The target is a type II toxin-antitoxin system YafO family toxin from Pseudomonas.

Target sequence: MTAVVLSRKLTIDLSTQFGAAAPYDFASEFQLWKNGGIGYGDTFGKNSLFARPPELVRLGMEKVHLETQADTARWNSMMDQGVTDPNAYTSNRVLVYSRLGDMQYQPFLLLQILDPGHAFMQDPSKVATLALFHEMERAAFAKRVIGDNWVVAGMP

Starting binder sequence: MKLTPEEKLEKFLKENPIGKKLAVKQVKKKSEEEAKEYIINLKKLFYENFQGLEVDEIYEIFLGL

Modelled complex:
């Protein structure tokens, strides 16, 4: 079972917007997506490396488009037509995450939801801040600073 | 002895070299006013790491990196 860790920011953001269960529900849904491999689904669409600017490549960050209310009809229509290319499932709400590849269970660190995603990713200052945030959150997890402010799913 | 606020910030940036490089680049590209607005946003997110420094002080530190 793939382990999923949410950043403190993402936990607070989801809890504030959708209630106390939302971080756990989102972590579980992400696990199901990753356990089924890379593909499309009801929530997760296009997935790619977060590689611009090029300095980010070493961070191993990825981004995946999230289904929104505005995209639901289009995503459902494509699923009904048998569209299997995950790159067709696009949106402007994007989850940034990374694989913690040095760990036995290869857990995922879910960092932040970008909304509107494209505008965020085009802003070099916001991207610089995200890189600092990722490096800090990764270092905290590596030191087992998981605390009460972190959500862990799929790990004992 | 505990680290000074400046030493704490420099340690934070040293430990996060990719984010440091990108953030310093942004501060140096911006006008002073825009850079200080960016630094205000950094302080909000990374409060513990910038504790004890004013925006003007952080700006001068970033310019020297």
């Amino acid at each position: 079972m793939t382990a999923v860790v949410l950043s403190r920011k993402l936990t607070i953001d989801l809890s504030t917007q959708f209630g106390a269960a939302a971080p756990y529900d989102f972590a579980s849904e992400f696990q199901l997506w990753k356990n089924g491999g890379i593909g499309y689904g009801d929530t997760f669409g296009k997935n790619s490396l977060f590689a611009r600017p090029p300095e980010l490549v070493r961070l191993g960050m990825e981004k995946v488009h999230l289904e929104t209310q505005a995209d639901t009809a289009r995503w459902n229509s494509m699923m009904d037509q048998g569209v299997t290319d995950p790159n067709a499932y696009t949106s402007n709400r994007v989850l940034v995450y990374s694989r913690l590849g040095d760990m036995q269970y290869q857990p995922f660190l879910l960092l932040q939801i970008l909304d509107p995603g494209h505008a965020f990713m085009q802003d070099p200052s916001k991207v610089a801040t995200l890189a600092l945030f990722h490096e800090m959150e990764r270092a905290a997890f590596a030191k087992r600073v998981i605390g009460d402010n972190w959500v862990v799913a799929g790990m004992p | 002895m505990k680290l000074t606020p400046e030493e704490k910030l420099e340690k934070f940036l040293k430990e996060n070299p990719i984010g440091k490089k990108l953030a310093v680049k942004q501060v140096k590209k911006k006008s002073e006013e825009e850079a200080k607005e960016y630094i205000i946003n950094l302080k909000k997110l990374f409060y513990e790491n910038f504790q004890g420094l004013e925006v003007d002080e952080i700006y001068e530190i970033f310019l020297g990196l």

Nothing here was measured at the bench: all structures and effects on binding are computed predictions.

Q: How does the binder mutant G19P+A23I compare with the starting design?

A: It ranks far worse and cannot be placed reliably on the target. In helix 2, G19 had made a backbone hydrogen bond to target E135, while A23 grazed target A128 and L132. Proline lacks a backbone NH and may disrupt that bond, but the substitutions are not tested separately.

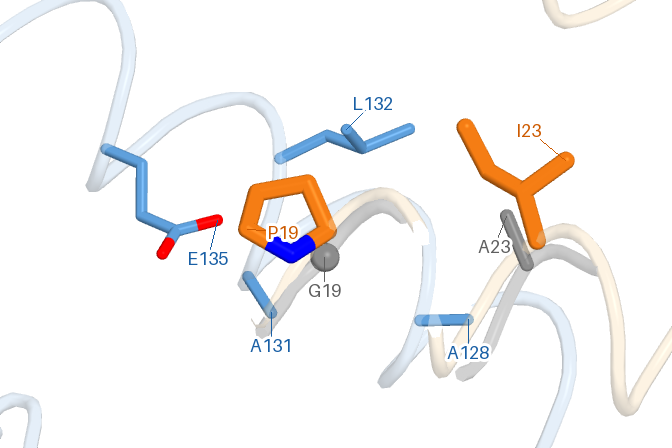
G19P+A23I overlaid on the earlier pose near target A128, L132 and E135, with old side chains gray, new ones orange and target residues blue. Throughout, dashed lines are the polar contacts of just the one model drawn; the description keeps to bonds found in a majority of the models.

Q: What does Y38F+L42F do in the binder's helix 3?

A: It is expected to hurt badly, leaving no dependable pose. Y38 had hydrogen-bonded to target T129 and the backbone of target S125, and L42 had rested against T129. Phenylalanine lacks tyrosine's hydroxyl and is bulkier than leucine, so either change could be responsible.

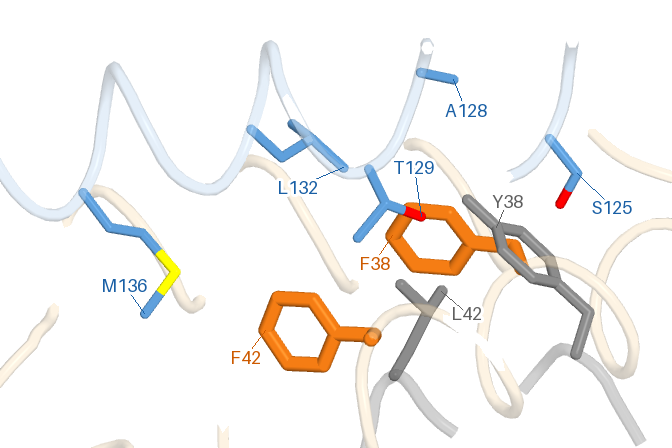
Y38F+L42F beside target S125, T129 and L132.

Q: How does I18Y fare in helix 2?

A: This mutant ranks far worse, with an uncertain pose. I18 had packed against target E55 and L59 while its backbone hydrogen-bonded to target E135. A large aromatic ring may not fit that space.

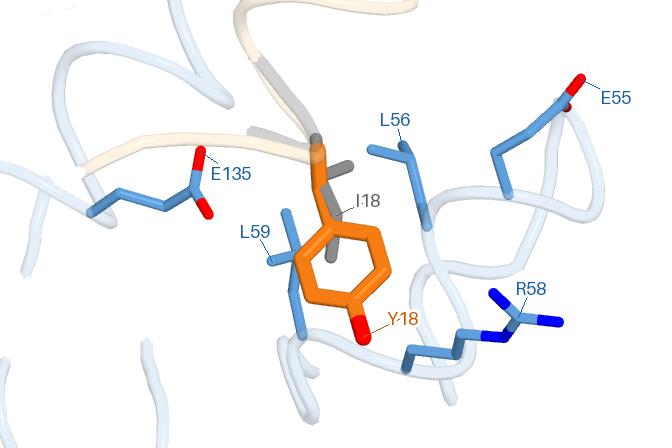
I18Y among target E55, L59 and E135.

Q: What about L42I alone?

A: It ranks worse. Isoleucine still contacts target T129, as leucine did, but binder Y38 loses its hydrogen bond to the target S125 backbone. Branching nearer the main chain may shift the packing of helix 3.

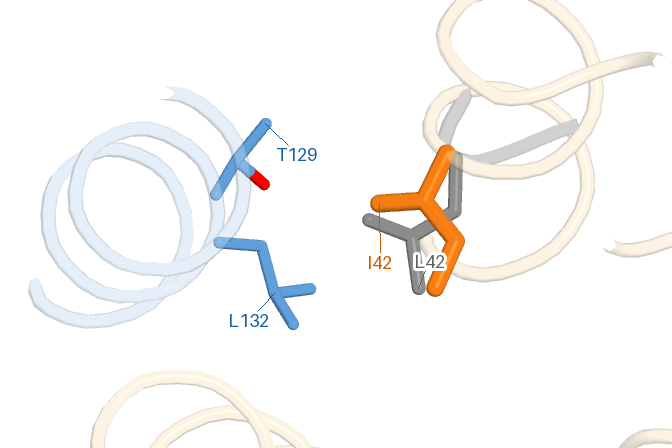
L42I next to target T129 and L132.

Q: What follows from A23D+Q26E in helix 2?

A: The pair is expected to hurt greatly, and no convincing complex forms in the model. A23 had lain near the nonpolar target residues A128 and L132, and Q26 had touched target P124 and hydrogen-bonded to target S125. Burying a charge could be costly, though this mutant cannot show which substitution matters. The starting design remains the running best.

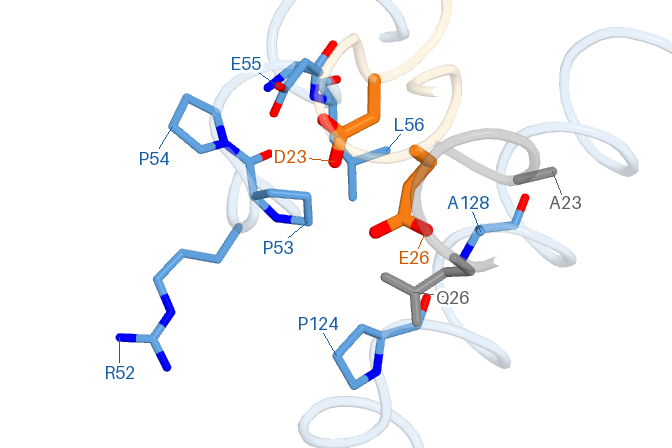
A23D+Q26E superimposed on the earlier pose, near target P124 and A128.

Q: Where does A23I+K30M rank?

A: Far better, so it becomes the running best. Where alanine only brushed target A128 and L132, I23 packs against them, and binder N16 also gains contact with L132. In the loop, M30 gives up lysine's hydrogen bond to target S125 and scarcely reaches it, and binder Q26 loses its bond to S125 too. Fuller nonpolar packing plausibly explains the gain, although neither substitution is isolated. The result also suggests that proline was the problem in G19P+A23I.

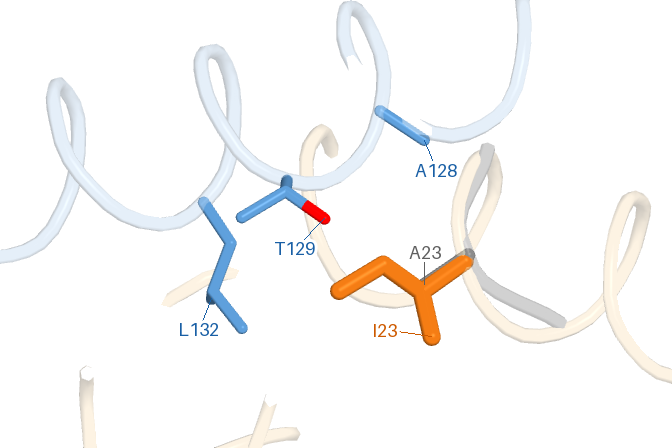
A23I facing target A128, T129 and L132.

Q: With A23I+K30M carried forward, what does Y38R do?

A: It ranks far worse, and its placement is unreliable. Tyrosine had packed against target S125 and hydrogen-bonded to its backbone and to target T129. Arginine can also donate hydrogen bonds, but its flexible, charged chain probably cannot reproduce the ring's geometry.

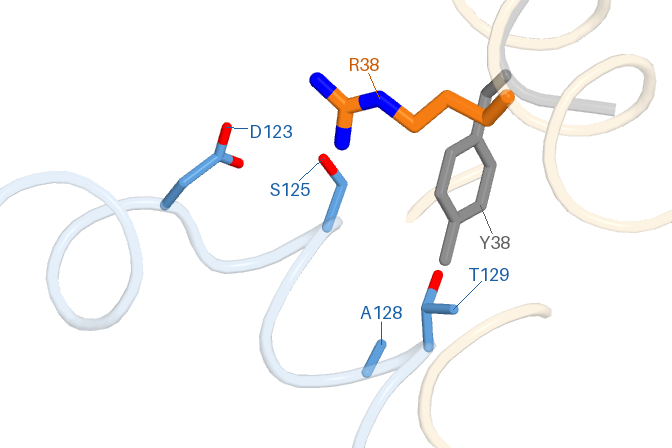
Y38R laid over the earlier pose, near target S125 and T129.

Q: How does G19V+Y38T fare?

A: A large drop in rank follows, with no trustworthy pose. Valine adds bulk where the G19 backbone met target E135, and threonine is probably too short to reach target S125 and T129 as Y38 did. Either could account for the loss.

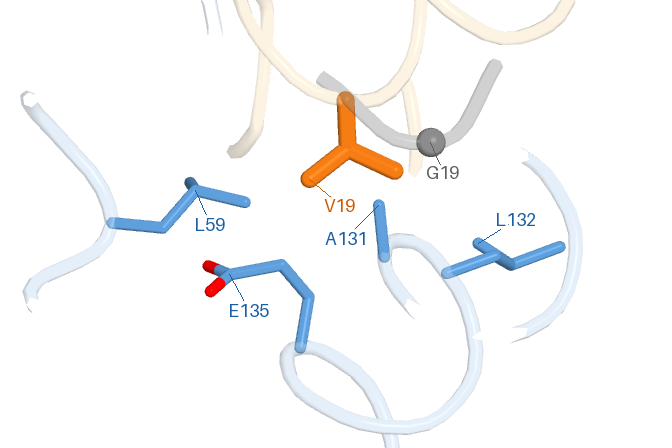
G19V near target L59, L132 and E135.

Q: What is the effect of L22N in helix 2?

A: It is expected to hurt severely, and the model finds no settled pose. L22 had nestled against target P53, E55 and A128. A shorter, polar amide is likely a poor match for this largely nonpolar contact.

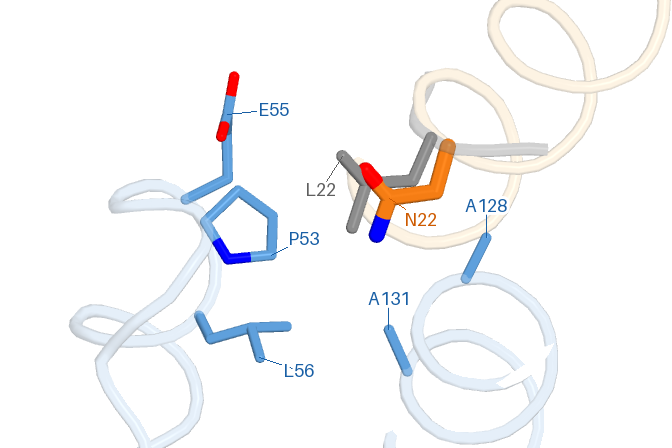
L22N overlaid on the earlier pose among target P53, E55 and A128.

Q: How does P17Q+L45R compare with the running best?

A: It ranks far worse and has no reliable placement. P17, early in helix 2, had just grazed target E135, while L45 in helix 3 had leaned on target F133. Losing proline's rigidity or putting a charge into a nonpolar contact could each be the cause.

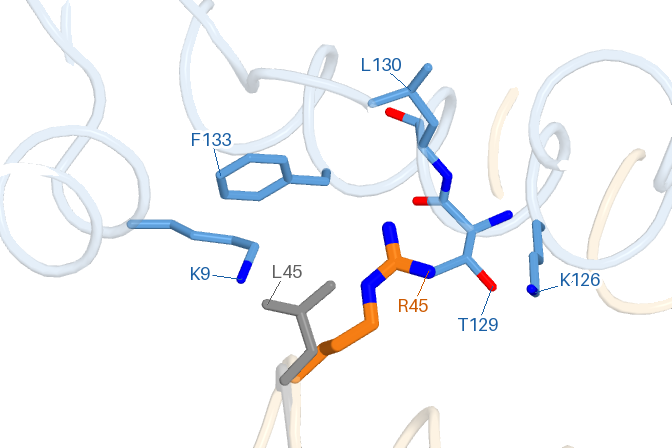
L45R superimposed on the earlier pose, near target T129 and F133.

Q: And P17G on its own?

A: This too ranks far worse. Glycine keeps no lasting contact with the target, binder F12 loses target L132, and binder N16 loses both L132 and E135. Since proline itself hardly touched E135, its role may be to hold the preceding loop and helix 1 in position.

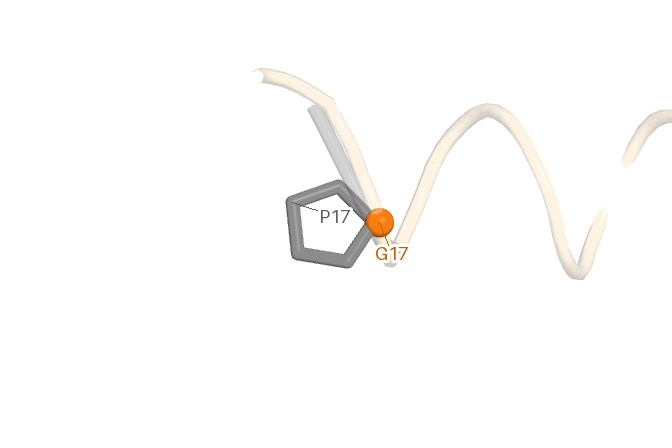
P17G, with the old binder laid onto the new pose and no target residue near enough to draw.

Q: What does Q26L+N49F do?

A: The mutant ranks worse. L26 packs against target P124 and S125 as glutamine did, and F49, in a loop, turns a glancing contact with target M136 into a fuller one. However, binder K21 loses its salt bridge to target E55, which may outweigh the added packing.

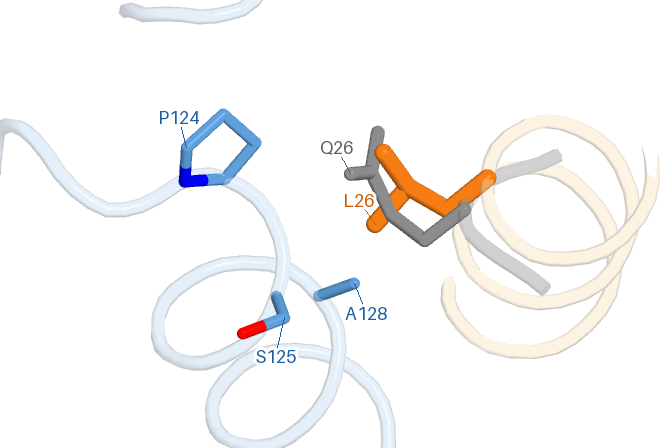
Q26L beside target P124, S125 and A128.

Q: How does Q26E fare alone?

A: It is expected to help, and joins A23I+K30M in the running best. E26 keeps glutamine's contacts with target P124 and S125, so its own contacts do not explain the gain. Elsewhere, binder E48 forms a salt bridge with target R8, binder L22 reaches target L56, and binder F12 meets target E135, while F12 and N16 let go of target L132. A small resettling of the binder may be responsible. This points to A23D as the likelier problem in A23D+Q26E, though the background differs.

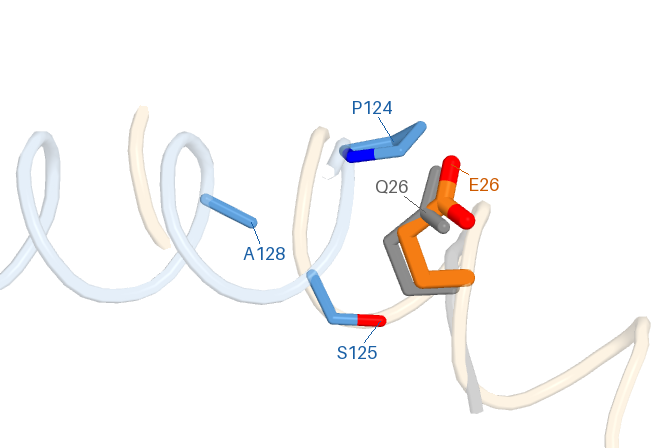
Q26E next to target P124, S125 and A128.

Q: What happens with L45E+L63K on this background?

A: It ranks far worse. Position 45 only skims target T129 before and after, and position 63, in helix 4, stays off the target. Binder F12 and N16 regain target L132, but the E48 salt bridge to target R8 disappears, as do the contacts of F12 with target E135 and of binder N49 with target M136. Charging these leucine positions may disturb the binder's own packing.

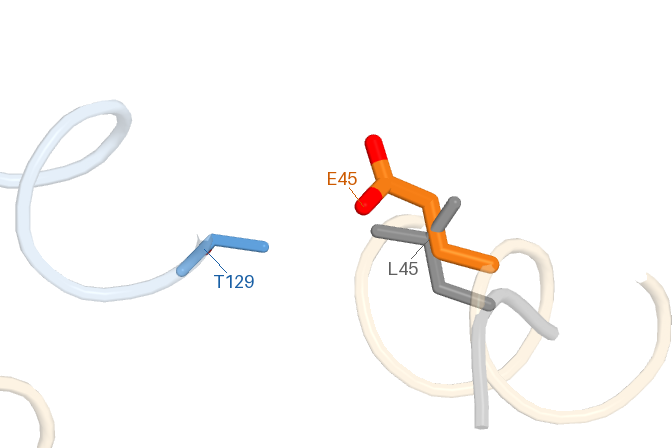
L45E near target T129.

Q: Where does F12I+N16D rank?

A: Far worse, with the pose in doubt. F12 in helix 1 had covered target E135 and M136, and N16 in the following loop had touched E135. Isoleucine offers less surface and aspartate may repel the glutamate, but their effects cannot be separated.

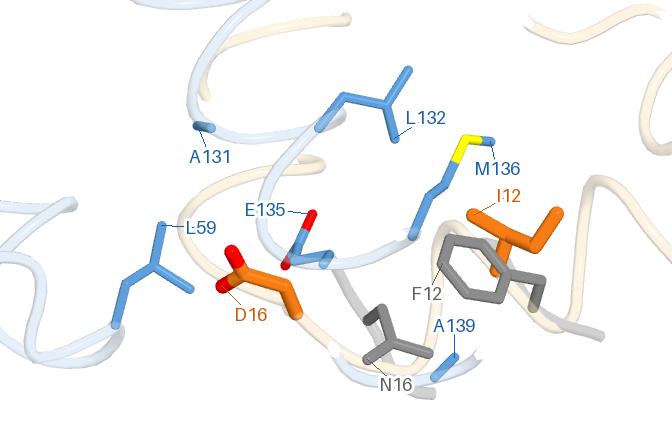
F12I+N16D overlaid on the earlier pose, near target E135 and M136.

Q: What is the outcome of I23E+Y38S?

A: It is expected to hurt greatly, and no credible pose emerges. Glutamate puts a charge where I23 packed against target A128 and L132, while serine probably falls short of Y38's hydrogen-bond partners, target S125 and T129. Both changes may contribute.

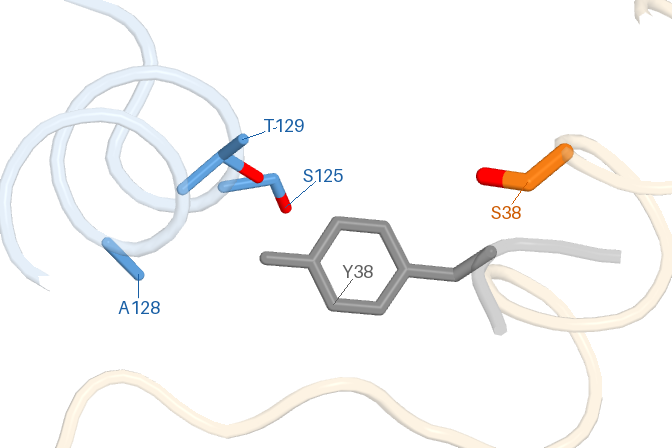
Y38S laid over the earlier pose, near target S125, A128 and T129.

The best design overall carries A23I+Q26E+K30M. It ranks far better than the start, and its interface is predicted with confidence.

Final binder sequence: MKLTPEEKLEKFLKENPIGKKLIVKEVKKMSEEEAKEYIINLKKLFYENFQGLEVDEIYEIFLGL

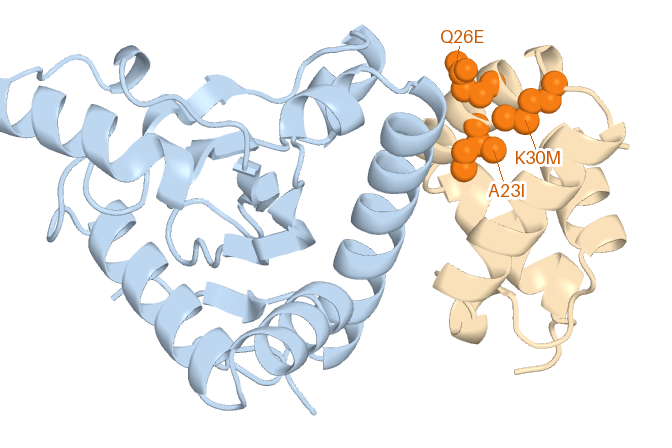
The whole final complex, with the target pale blue, the binder pale orange and side chains that differ from the start as orange spheres.

For this target, the predictions favor nonpolar packing along the helix bearing A128, L132, F133 and M136. On the binder, I23 covers A128 and L132, F46 spans T129 to M136, and F12, N49, F50 and F62 add further contact. Binder I18 and L22 supply aliphatic side chains for the neighboring target patch of P53, E55, L56 and L59, and leucine is preferred to isoleucine at binder position 42.

The favored polar contacts are those of binder Y38 with target S125 and T129, and of the binder backbone at 18 and 19 with target E135. Glutamate is preferred to glutamine at binder position 26, and comes with a salt bridge from binder E48 to target R8.

The predictions argue against a large ring at binder position 18, a small polar residue at 22, and replacing P17 or Y38. Less certainly, because they were tried only in pairs, they also disfavor proline or valine at 19, a charge at 23 or 45, and an acid at 16.